Student: Which part of the target does this nanobody cover? The target is the PapB/FocB family fimbrial expression transcriptional regulator from Escherichia coli, or perhaps one domain of it.
Target sequence: MDIQNRNKTYLNLLTSKHSMIYLSRGGVGHDHFWLLTELTSIRSEKMIRALYDYFVSGYLRSEICDMHGVSQSNLSLSIKKIQHTYKIVKALEHLN
Starting nanobody: EVQLVESGGGLVQAGGSLRLSCVASGINFNLYLMAWYRQPPGNERDWVATISRHLTFYADSVKGRFTVSRDNAKNTLYLQMNSLEPEDTATYYCWDIRRWIWGQGTLVTVSS

This is the structural model for those sequences.
């Protein structure tokens, strides 16, 4: 058993193209969304409602920006924060 | 350890109202991330409502009829159910999302 190979596999999960480690728009369950959001620093009620509509309800980014009055850039950054949090959670599962 | 105890269920006529309570014991306080689910007879549990700090979210089937609220001083989560319909018949569960703990449930029966 090789500790270096396990670490390399972990890094590959974090840095390589792992499409399985990705949250689909509208493909996130209610409790899953809330736990991921809790792990981030996102606390703006407007942004949290926007993210819910993206990940849980499945609205398009343009629709969400119109409905909630959030900028495309801020929404995209917040989506990335949720996606990154999910990837870290998945990577941690492999170390346990 | 934390326990959740639901109460307030019962038999009610269609169009009626009920208020469910969920009291947290063992560890007090922060009921900021809580949900209500319901399980109709012979079916899977369905999401009803979530309260996250000051935000509330509802399943489409209950929007405008149900209101989730919280009283942290009493360690109690509430579900106010108005304009009840027979399709609302289910065992209702409170759910502590962060602690991953269910209550034992309270039965609501809505007669036509």
């Amino acid at each position: 058993m090789d500790i270096q190979n396990r670490n390399k596999t972990y890094l590959n999960l974090l840095t390589s193209k792992h499409s399985m480690i990705y949250l689909s728009r509208g493909g996130v369950g209610h409790d899953h969304f809330w736990l991921l959001t809790e792990l981030t620093s996102i606390r703006s009620e407007k942004m949290i409602r926007a993210l819910y509509d993206y990940f849980v309800s499945g609205y398009l980014r343009s629709e969400i920006c119109d409905m909630h009055g959030v900028s495309q850039s801020n929404l995209s950054l917040s989506i990335k924060k949720i996606q990154h949090t999910y990837k870290i959670v998945k990577a941690l599962e492999h170390l346990n | 350890e934390v326990q959740l105890v639901e109460s307030g269920g019962g038999l009610v006529q269609a169009g009626g109202s009920l208020r469910l309570s969920c009291v947290a014991s063992g560890i007090n306080f922060n009921l900021y991330l809580m949900a209500w689910y319901r399980q109709p007879p012979g079916n899977e549990r369905d999401w009803v409502a979530t309260i996250s700090r000051h935000l509330t979210f509802y399943a489409d089937s209950v929007k405008g009829r149900f209101t989730v609220s919280r009283d942290n001083a009493k360690n109690t989560l509430y579900l106010q159910m108005n304009s009840l319909e027979p399709e609302d018949t289910a065992t209702y569960y409170c759910w502590d999302i962060r602690r991953w703990i269910w209550g034992q449930g309270t039965l609501v029966t809505v007669s036509s």

Tutor: It covers a patch made by two helices and the loop between them. The target's Trp34 sits in the middle, with His30, Asp31 and Leu35 on the same helix. Arg43 lies in the loop, and Glu45, Ile48, Arg49 and Tyr52 line the second helix. So the patch offers an aromatic, greasy centre with charges around it. In the starting nanobody, Leu33, Thr50, Ser52 and Phe57 all lie against Trp34, Tyr37 hydrogen-bonds to Asp31, and Ile97 touches Asp31 and Leu35. Residue numbers simply count along each chain. Structures and binding changes alike are computed, by a model that judges predicted interfaces, and nothing here is measured.

Student: The first step makes three substitutions in CDR2: S52Y, L55H and T56P. What happens?

Tutor: The new version is predicted to bind more tightly, so all three substitutions are carried forward into the working design. Ser52 only rests on Trp34; Tyr52 covers Trp34 and Ile48 and hydrogen-bonds to Glu38 and Arg43. Leu55 touches Glu45, Ile48 and Arg49, whereas His55 settles on Glu45 with a hydrogen bond. Position 56 gains a hydrogen bond from its backbone to Arg49. Tyrosine is large, aromatic and able to hydrogen-bond, which probably suits a tryptophan ringed by charges, but the three changes can't be credited separately.

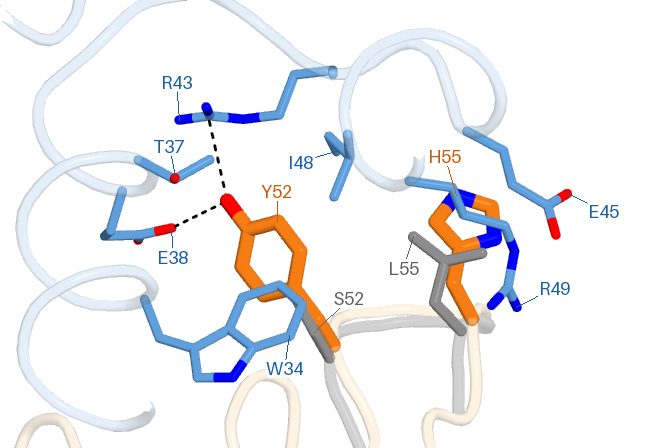
S52Y and L55H near the target's Trp34, Glu38, Arg43 and Glu45, with the old side chains in gray, the new ones in orange and the target in blue. In every panel, a dashed line is a polar contact in that particular model; only those that persist from model to model count as bonds in the text.

Student: Next is Y32F, in CDR1. It removes only a hydroxyl group.

Tutor: Computed binding stays level, and the working design keeps Tyr32. Neither ring has a lasting contact with the target in these models, so there is probably little for the hydroxyl to contribute.

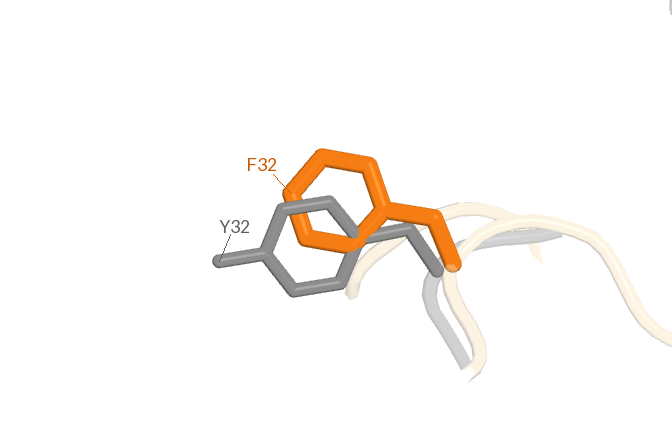
Y32F in CDR1, with no target residue close enough to be drawn.

Student: The third step combines L33I in CDR1 with T50V and F57Y in CDR2. All three look like modest swaps.

Tutor: Computed binding goes down sharply, so none is kept. In the working design Leu33 and Thr50 lie against Trp34, while Phe57 touches Trp34, Ile48, Arg49 and Tyr52. With the trio in place, the model can't settle on how the nanobody sits, leaving no new contacts to read. The old contacts show that these positions matter, but not why such similar side chains fail together.

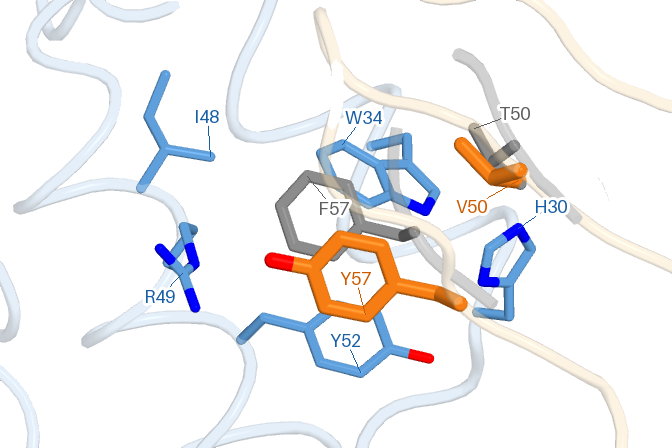
T50V and F57Y beside the target's Trp34, Ile48, Arg49 and Tyr52.

Student: Then come T50M, P56D and F57M, all in CDR2.

Tutor: This trio is also predicted to bind far more weakly, and the working design stands. Thr50 and Phe57 both meet Trp34, and Pro56 offers its backbone to Arg49. No dependable placement emerges for the variant. Methionine is greasy but not aromatic, so it may be a poor stand-in for Phe57 among the target's aromatic residues, though three changes at once leave that open.

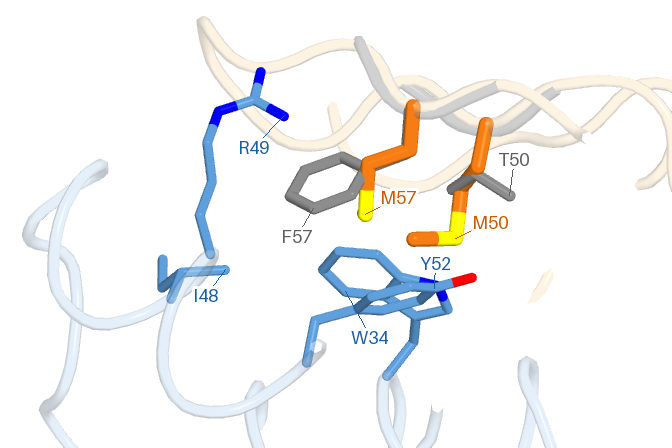
T50M and F57M laid onto the earlier design's pose, near the target's Trp34, Ile48, Arg49 and Tyr52.

Student: What about Y52P and F57V in CDR2, together with I97F in CDR3?

Tutor: A large predicted loss, and all three are dropped. Tyr52 touches Trp34 and Ile48 and hydrogen-bonds to Glu38 and Arg43; Phe57 covers Trp34 and its neighbours; Ile97 sits against Asp31, Trp34 and Leu35. The model loses its grip on the complex once they change. Proline and valine take two aromatic rings away from the Trp34 region, a likely part of the cost, while the effect of Phe97 can't be separated out.

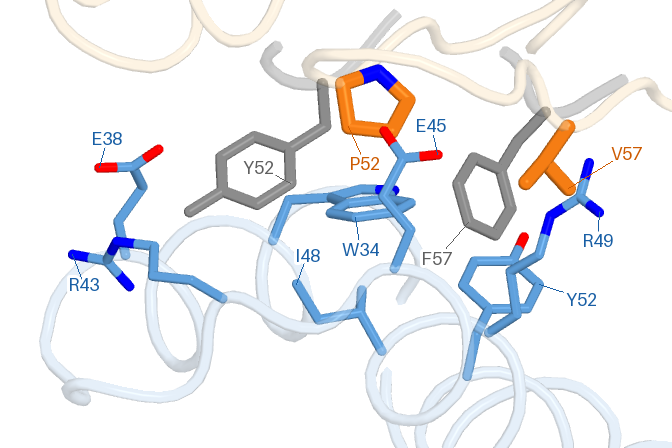
Y52P and F57V around the target's Trp34, Glu38, Arg43 and Ile48.

Student: The sixth step stays in CDR2 with Y52L, R53E and P56S.

Tutor: It is predicted to bind much more weakly, so the working design doesn't change. Arg53 forms a salt bridge with Glu38 and lies along Arg43, despite their like charges. Glu53 would place a negative charge near Glu38, which plausibly hurts. Leu52 also gives up the hydrogen bonds of Tyr52. The predicted complex is too uncertain to show what replaces these contacts, or which change costs most.

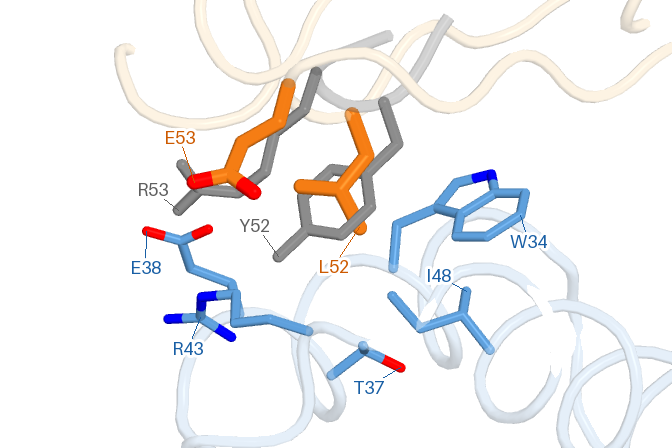
Y52L and R53E near the target's Trp34, Glu38, Arg43 and Ile48.

Student: Now F57M in CDR2 is joined by I97R and R98H in CDR3.

Tutor: Computed binding falls a long way, and nothing is carried forward. Ile97 is a greasy contact for Trp34 and Leu35 that also touches Asp31, and Arg98 has a salt bridge with Glu38. An arginine at 97 might find Asp31, but it would put charge against greasy neighbours, a likely drawback. As no reliable pose comes out, the three effects stay tangled.

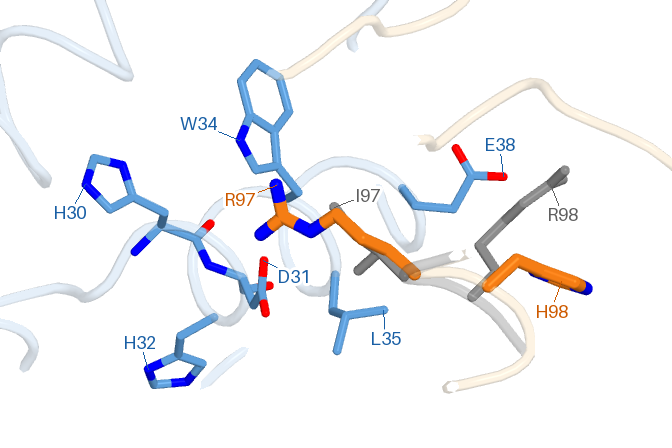
I97R and R98H laid onto the earlier design's pose, near the target's Asp31, Trp34, Leu35 and Glu38.

Student: Step eight has Y52D and F57Y in CDR2, plus W100F in CDR3.

Tutor: This version is predicted to bind more weakly, though here the model does place it. Asp52 keeps only Trp34, losing Ile48 and the hydrogen bonds to Glu38 and Arg43. Tyr57 holds Trp34 and Tyr52 but not Ile48 or Arg49. Arg53 swaps its salt bridge with Glu38 for contacts with Arg43's backbone and Glu45. Phe100 does gain a firmer contact with Leu35. The negative charge of Asp52 near Glu38 may be part of the problem. The working design is kept.

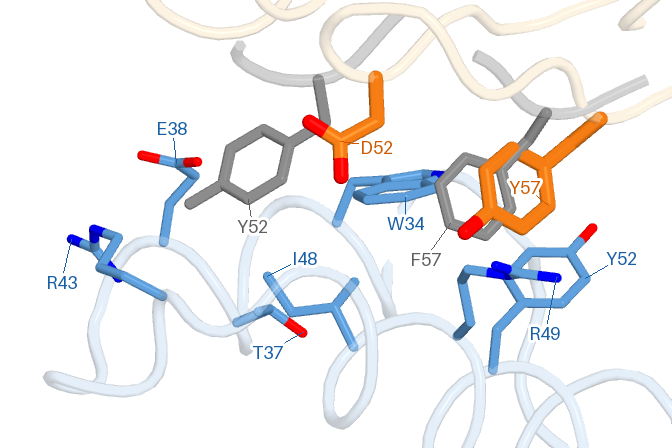
Y52D and F57Y near the target's Trp34, Glu38, Arg43 and Tyr52.

Student: H54R is a single substitution in CDR2. Does the extra positive charge matter?

Tutor: Not noticeably: computed binding is about the same, and His54 stays. Neither side chain has a steady partner on the target, so this position seems to tolerate the swap.

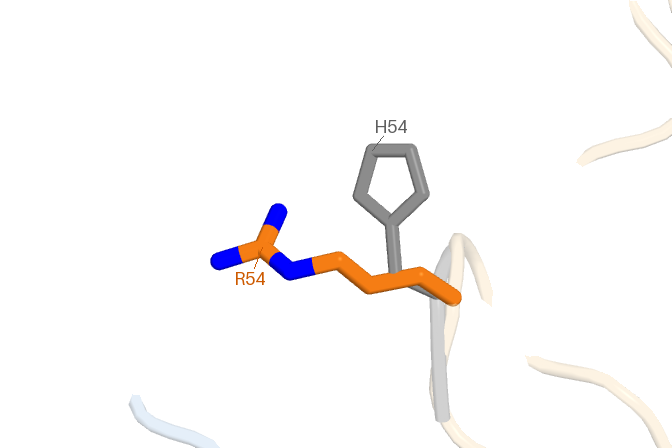
H54R in CDR2, with no target residue close enough to be drawn.

Student: The tenth step puts Y52S and F57R in CDR2 and W100R in CDR3.

Tutor: The predicted drop is large, and the working design remains as it was. Ser52 is too small to offer what Tyr52 does, and Arg57 replaces a greasy ring with a charge beside the target's own Arg49, probably an unfavourable pairing. Trp100 makes only a slight contact with Leu35. Since the model finds no trustworthy arrangement, the blame can't be divided.

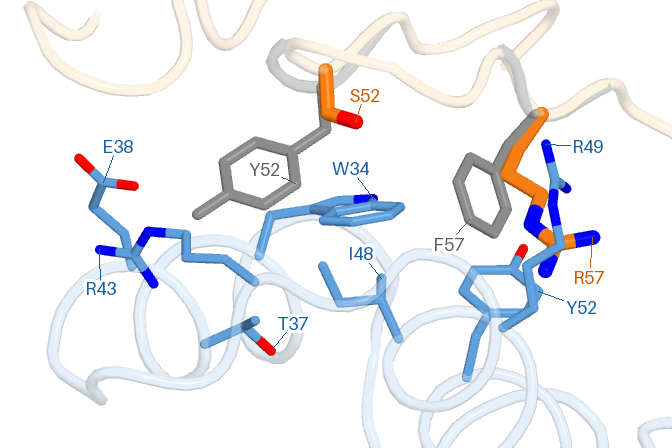
Y52S and F57R laid onto the earlier design's pose, near the target's Trp34, Glu38, Arg49 and Tyr52.

Student: What do T50F and H55N in CDR2 do alongside W100V in CDR3?

Tutor: Together they are predicted to weaken binding greatly, so they are left out. Thr50 is a small residue against Trp34, and Phe50 may simply be too bulky there. His55 touches and hydrogen-bonds to Glu45; asparagine is polar too, but smaller. The variant's position on the target is unclear, so these remain guesses.

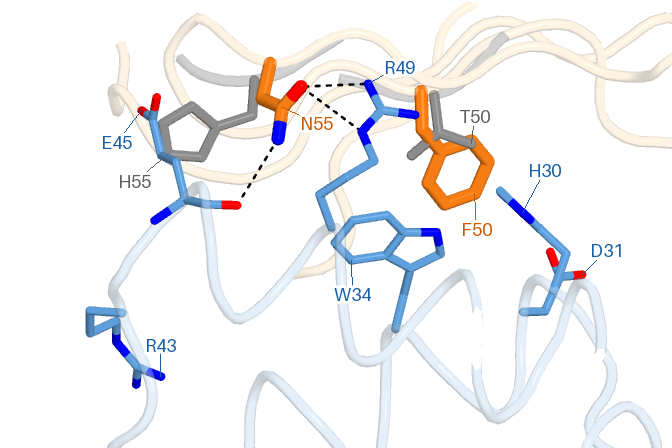
T50F and H55N near the target's Trp34, Glu45 and Arg49.

Student: Next, Y52I in CDR2 goes with I97D and R98Y in CDR3.

Tutor: Computed binding goes down by a wide margin, and the working design holds its place. Ile52 can touch greasy surface but can't replace Tyr52's side-chain hydrogen bonds. Asp97 would bring a negative charge close to Asp31, a probable source of repulsion. Tyr98 gives up the salt bridge with Glu38. Which of these dominates is hidden, because the modelled complex isn't well defined.

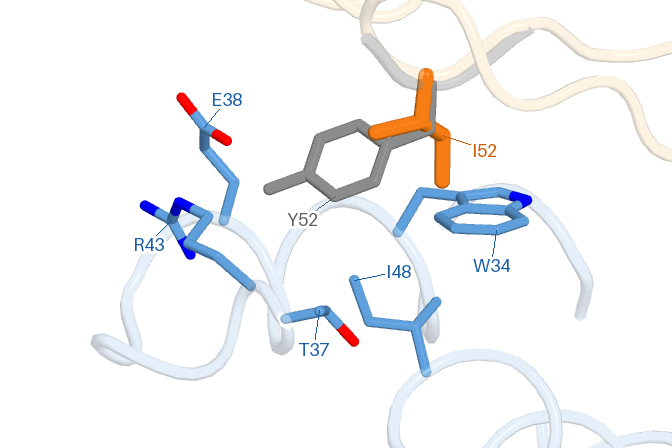
Y52I laid onto the earlier design's pose, near the target's Trp34, Glu38, Arg43 and Ile48.

Student: And L33T in CDR1 with P56L and F57L in CDR2?

Tutor: Another big predicted loss; all three are set aside. Leu57 is greasy, but it lacks the aromatic ring that Phe57 lays against Trp34 and Tyr52, and Thr33 is more polar than the leucine it replaces. Either could contribute. The model can't say where the altered nanobody would rest, so the contacts don't decide between them.

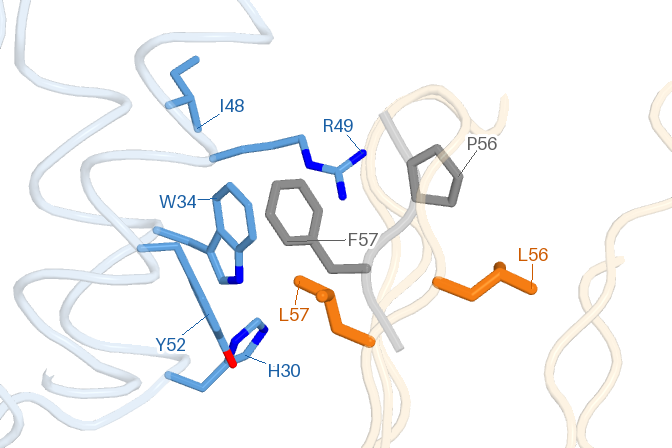
P56L and F57L near the target's Trp34, Ile48, Arg49 and Tyr52.

Student: Step fourteen is L33A in CDR1 with T50F and H55R in CDR2.

Tutor: It is predicted to bind far more weakly, and the working design carries on unchanged. Ala33 offers less greasy surface to Trp34 than Leu33, while Phe50 is much larger than Thr50; that upset in size is a reasonable suspect. Arg55 could in principle pair with Glu45, but with no clear pose there is no sign of whether it does.

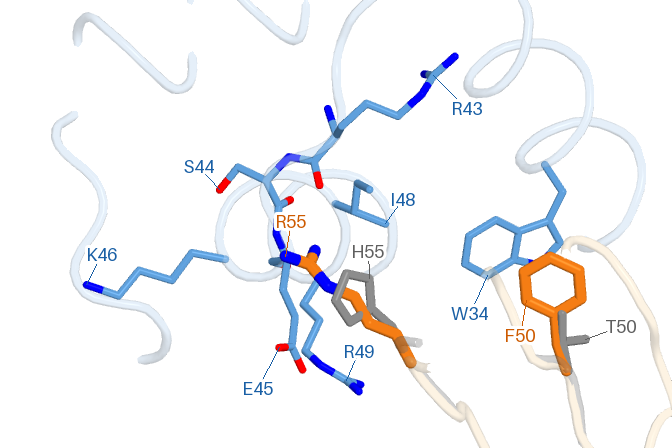
T50F and H55R laid onto the earlier design's pose, near the target's Trp34, Glu45 and Arg49.

Student: R98L changes one CDR3 residue. Arg98 has that salt bridge with Glu38, doesn't it?

Tutor: It does, yet the variant is predicted to bind more tightly, so R98L joins the working design. Leu98 itself makes only a faint contact with Leu35. The gains are elsewhere: Tyr32 now touches and hydrogen-bonds to Glu38, and Tyr52 adds a hydrogen bond to Glu38's backbone. One reading is that removing the arginine frees Glu38 for the two tyrosines.

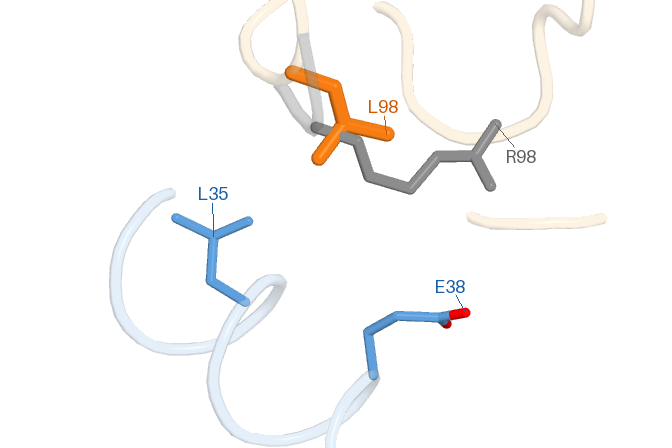
R98L near the target's Leu35 and Glu38.

Student: With that in place, what do F29A in CDR1 and Y52S and H55L in CDR2 do?

Tutor: Computed binding drops steeply, and none is adopted. This time there is a pose to examine. Ser52 keeps Trp34 but loses Thr37, Ile48 and both hydrogen bonds to Glu38, plausibly because it is so much smaller. Leu55 still touches Glu45 and adds Ile48. Residue 29 has no steady target contact either way. The lost tyrosine contacts are the clearest difference, though not an isolated one.

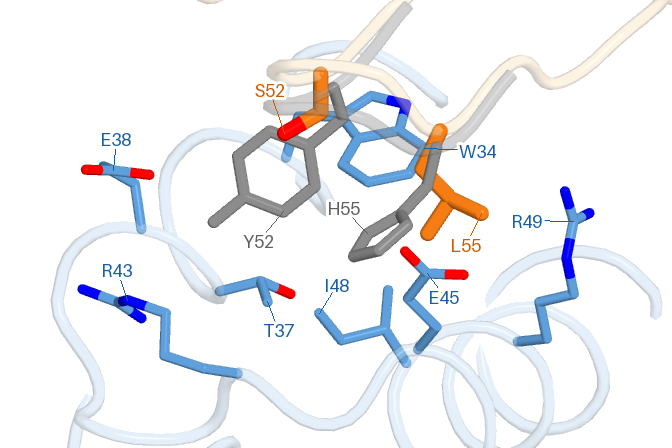
Y52S and H55L near the target's Trp34, Glu38, Glu45 and Ile48.

Student: P56R is on its own, in CDR2.

Tutor: It is predicted to bind more weakly, so Pro56 stays. The backbone hydrogen bond to Arg49 survives, and His55 even gains Ile48, but Tyr52 loses its hydrogen bond to Glu38's backbone. Placing a positive side chain near Arg49 may also be unhelpful.

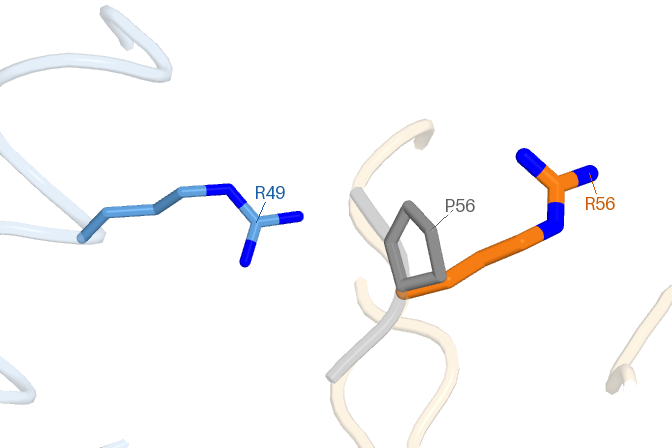
P56R near the target's Arg49.

Student: Y32F comes up again, now that Tyr32 reaches Glu38.

Tutor: Even so, computed binding barely moves, and the working design keeps Tyr32. Phe32 loses the hydrogen bond but still lies against Glu38. That suggests the ring's contact is enough here, and that the hydrogen bond adds little.

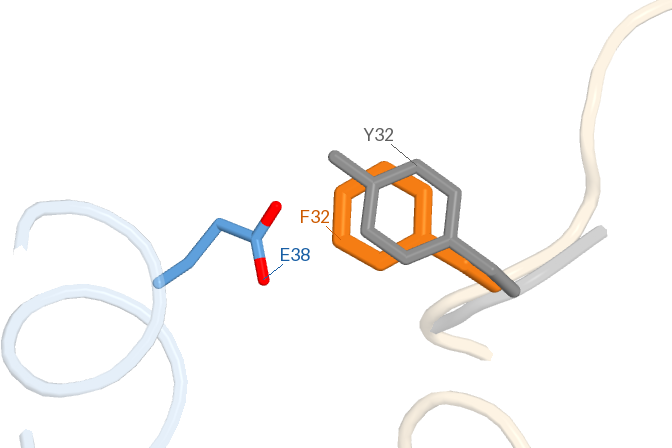
Y32F near the target's Glu38.

Student: What of R53K in CDR2, which preserves the positive charge?

Tutor: It is predicted to bind far more weakly, and Arg53 is retained. Lys53 remains near Arg43, but loses its salt bridge with Glu38 and its contact along Arg43; Tyr52's hydrogen bond to Glu38's backbone goes too. Charge alone evidently doesn't replace arginine's larger, multiply hydrogen-bonding head group in this model, though the size of the drop is more than the contacts readily explain.

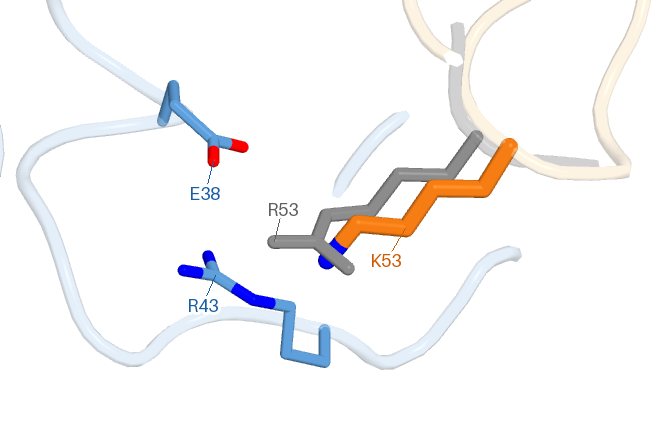
R53K near the target's Glu38 and Arg43.

Student: So which design comes out best overall?

Tutor: The one from the R98L step, carrying S52Y, L55H, T56P and R98L. It is predicted to bind far more tightly than the starting nanobody, with moderate confidence in the modelled interface.
Best design: EVQLVESGGGLVQAGGSLRLSCVASGINFNLYLMAWYRQPPGNERDWVATIYRHHPFYADSVKGRFTVSRDNAKNTLYLQMNSLEPEDTATYYCWDILRWIWGQGTLVTVSS

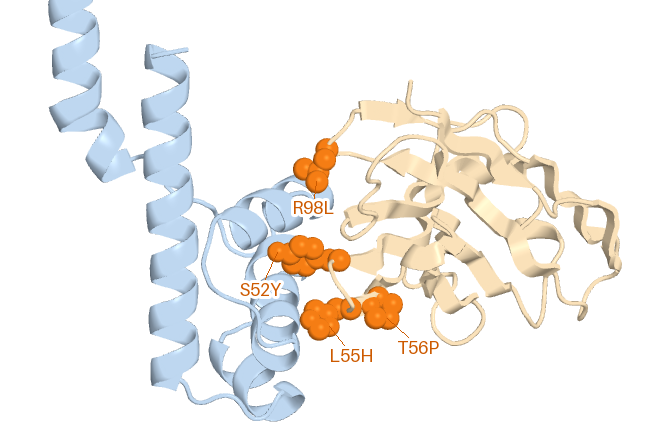
The whole complex, with the target in pale blue, the nanobody in pale orange and the side chains that differ from the start as orange spheres.

Student: What does this target want from a binder, then?

Tutor: The predictions favor a snug, largely greasy and aromatic cover over Trp34, with polar groups reaching the charges around it. Position 57 favors phenylalanine, and position 52 a tyrosine that can also hydrogen-bond to Glu38. Leucine at 33, threonine at 50 and isoleucine at 97 are best left alone. Every replacement tried at these five positions after the first step did worse, but always in company, so the evidence is suggestive.

The single substitutions speak more plainly. Keep arginine at 53, since even lysine is costly; prefer proline to arginine at 56; and choose leucine over arginine at 98, leaving Glu38 to the tyrosines. Histidine at 55 suits Glu45, though only grouped changes test it. Position 32 accepts tyrosine or phenylalanine, and 54 accepts histidine or arginine. Above all, avoid trading the rings at 52 and 57 for small, charged or merely greasy side chains, and don't assume that one more salt bridge means tighter predicted binding.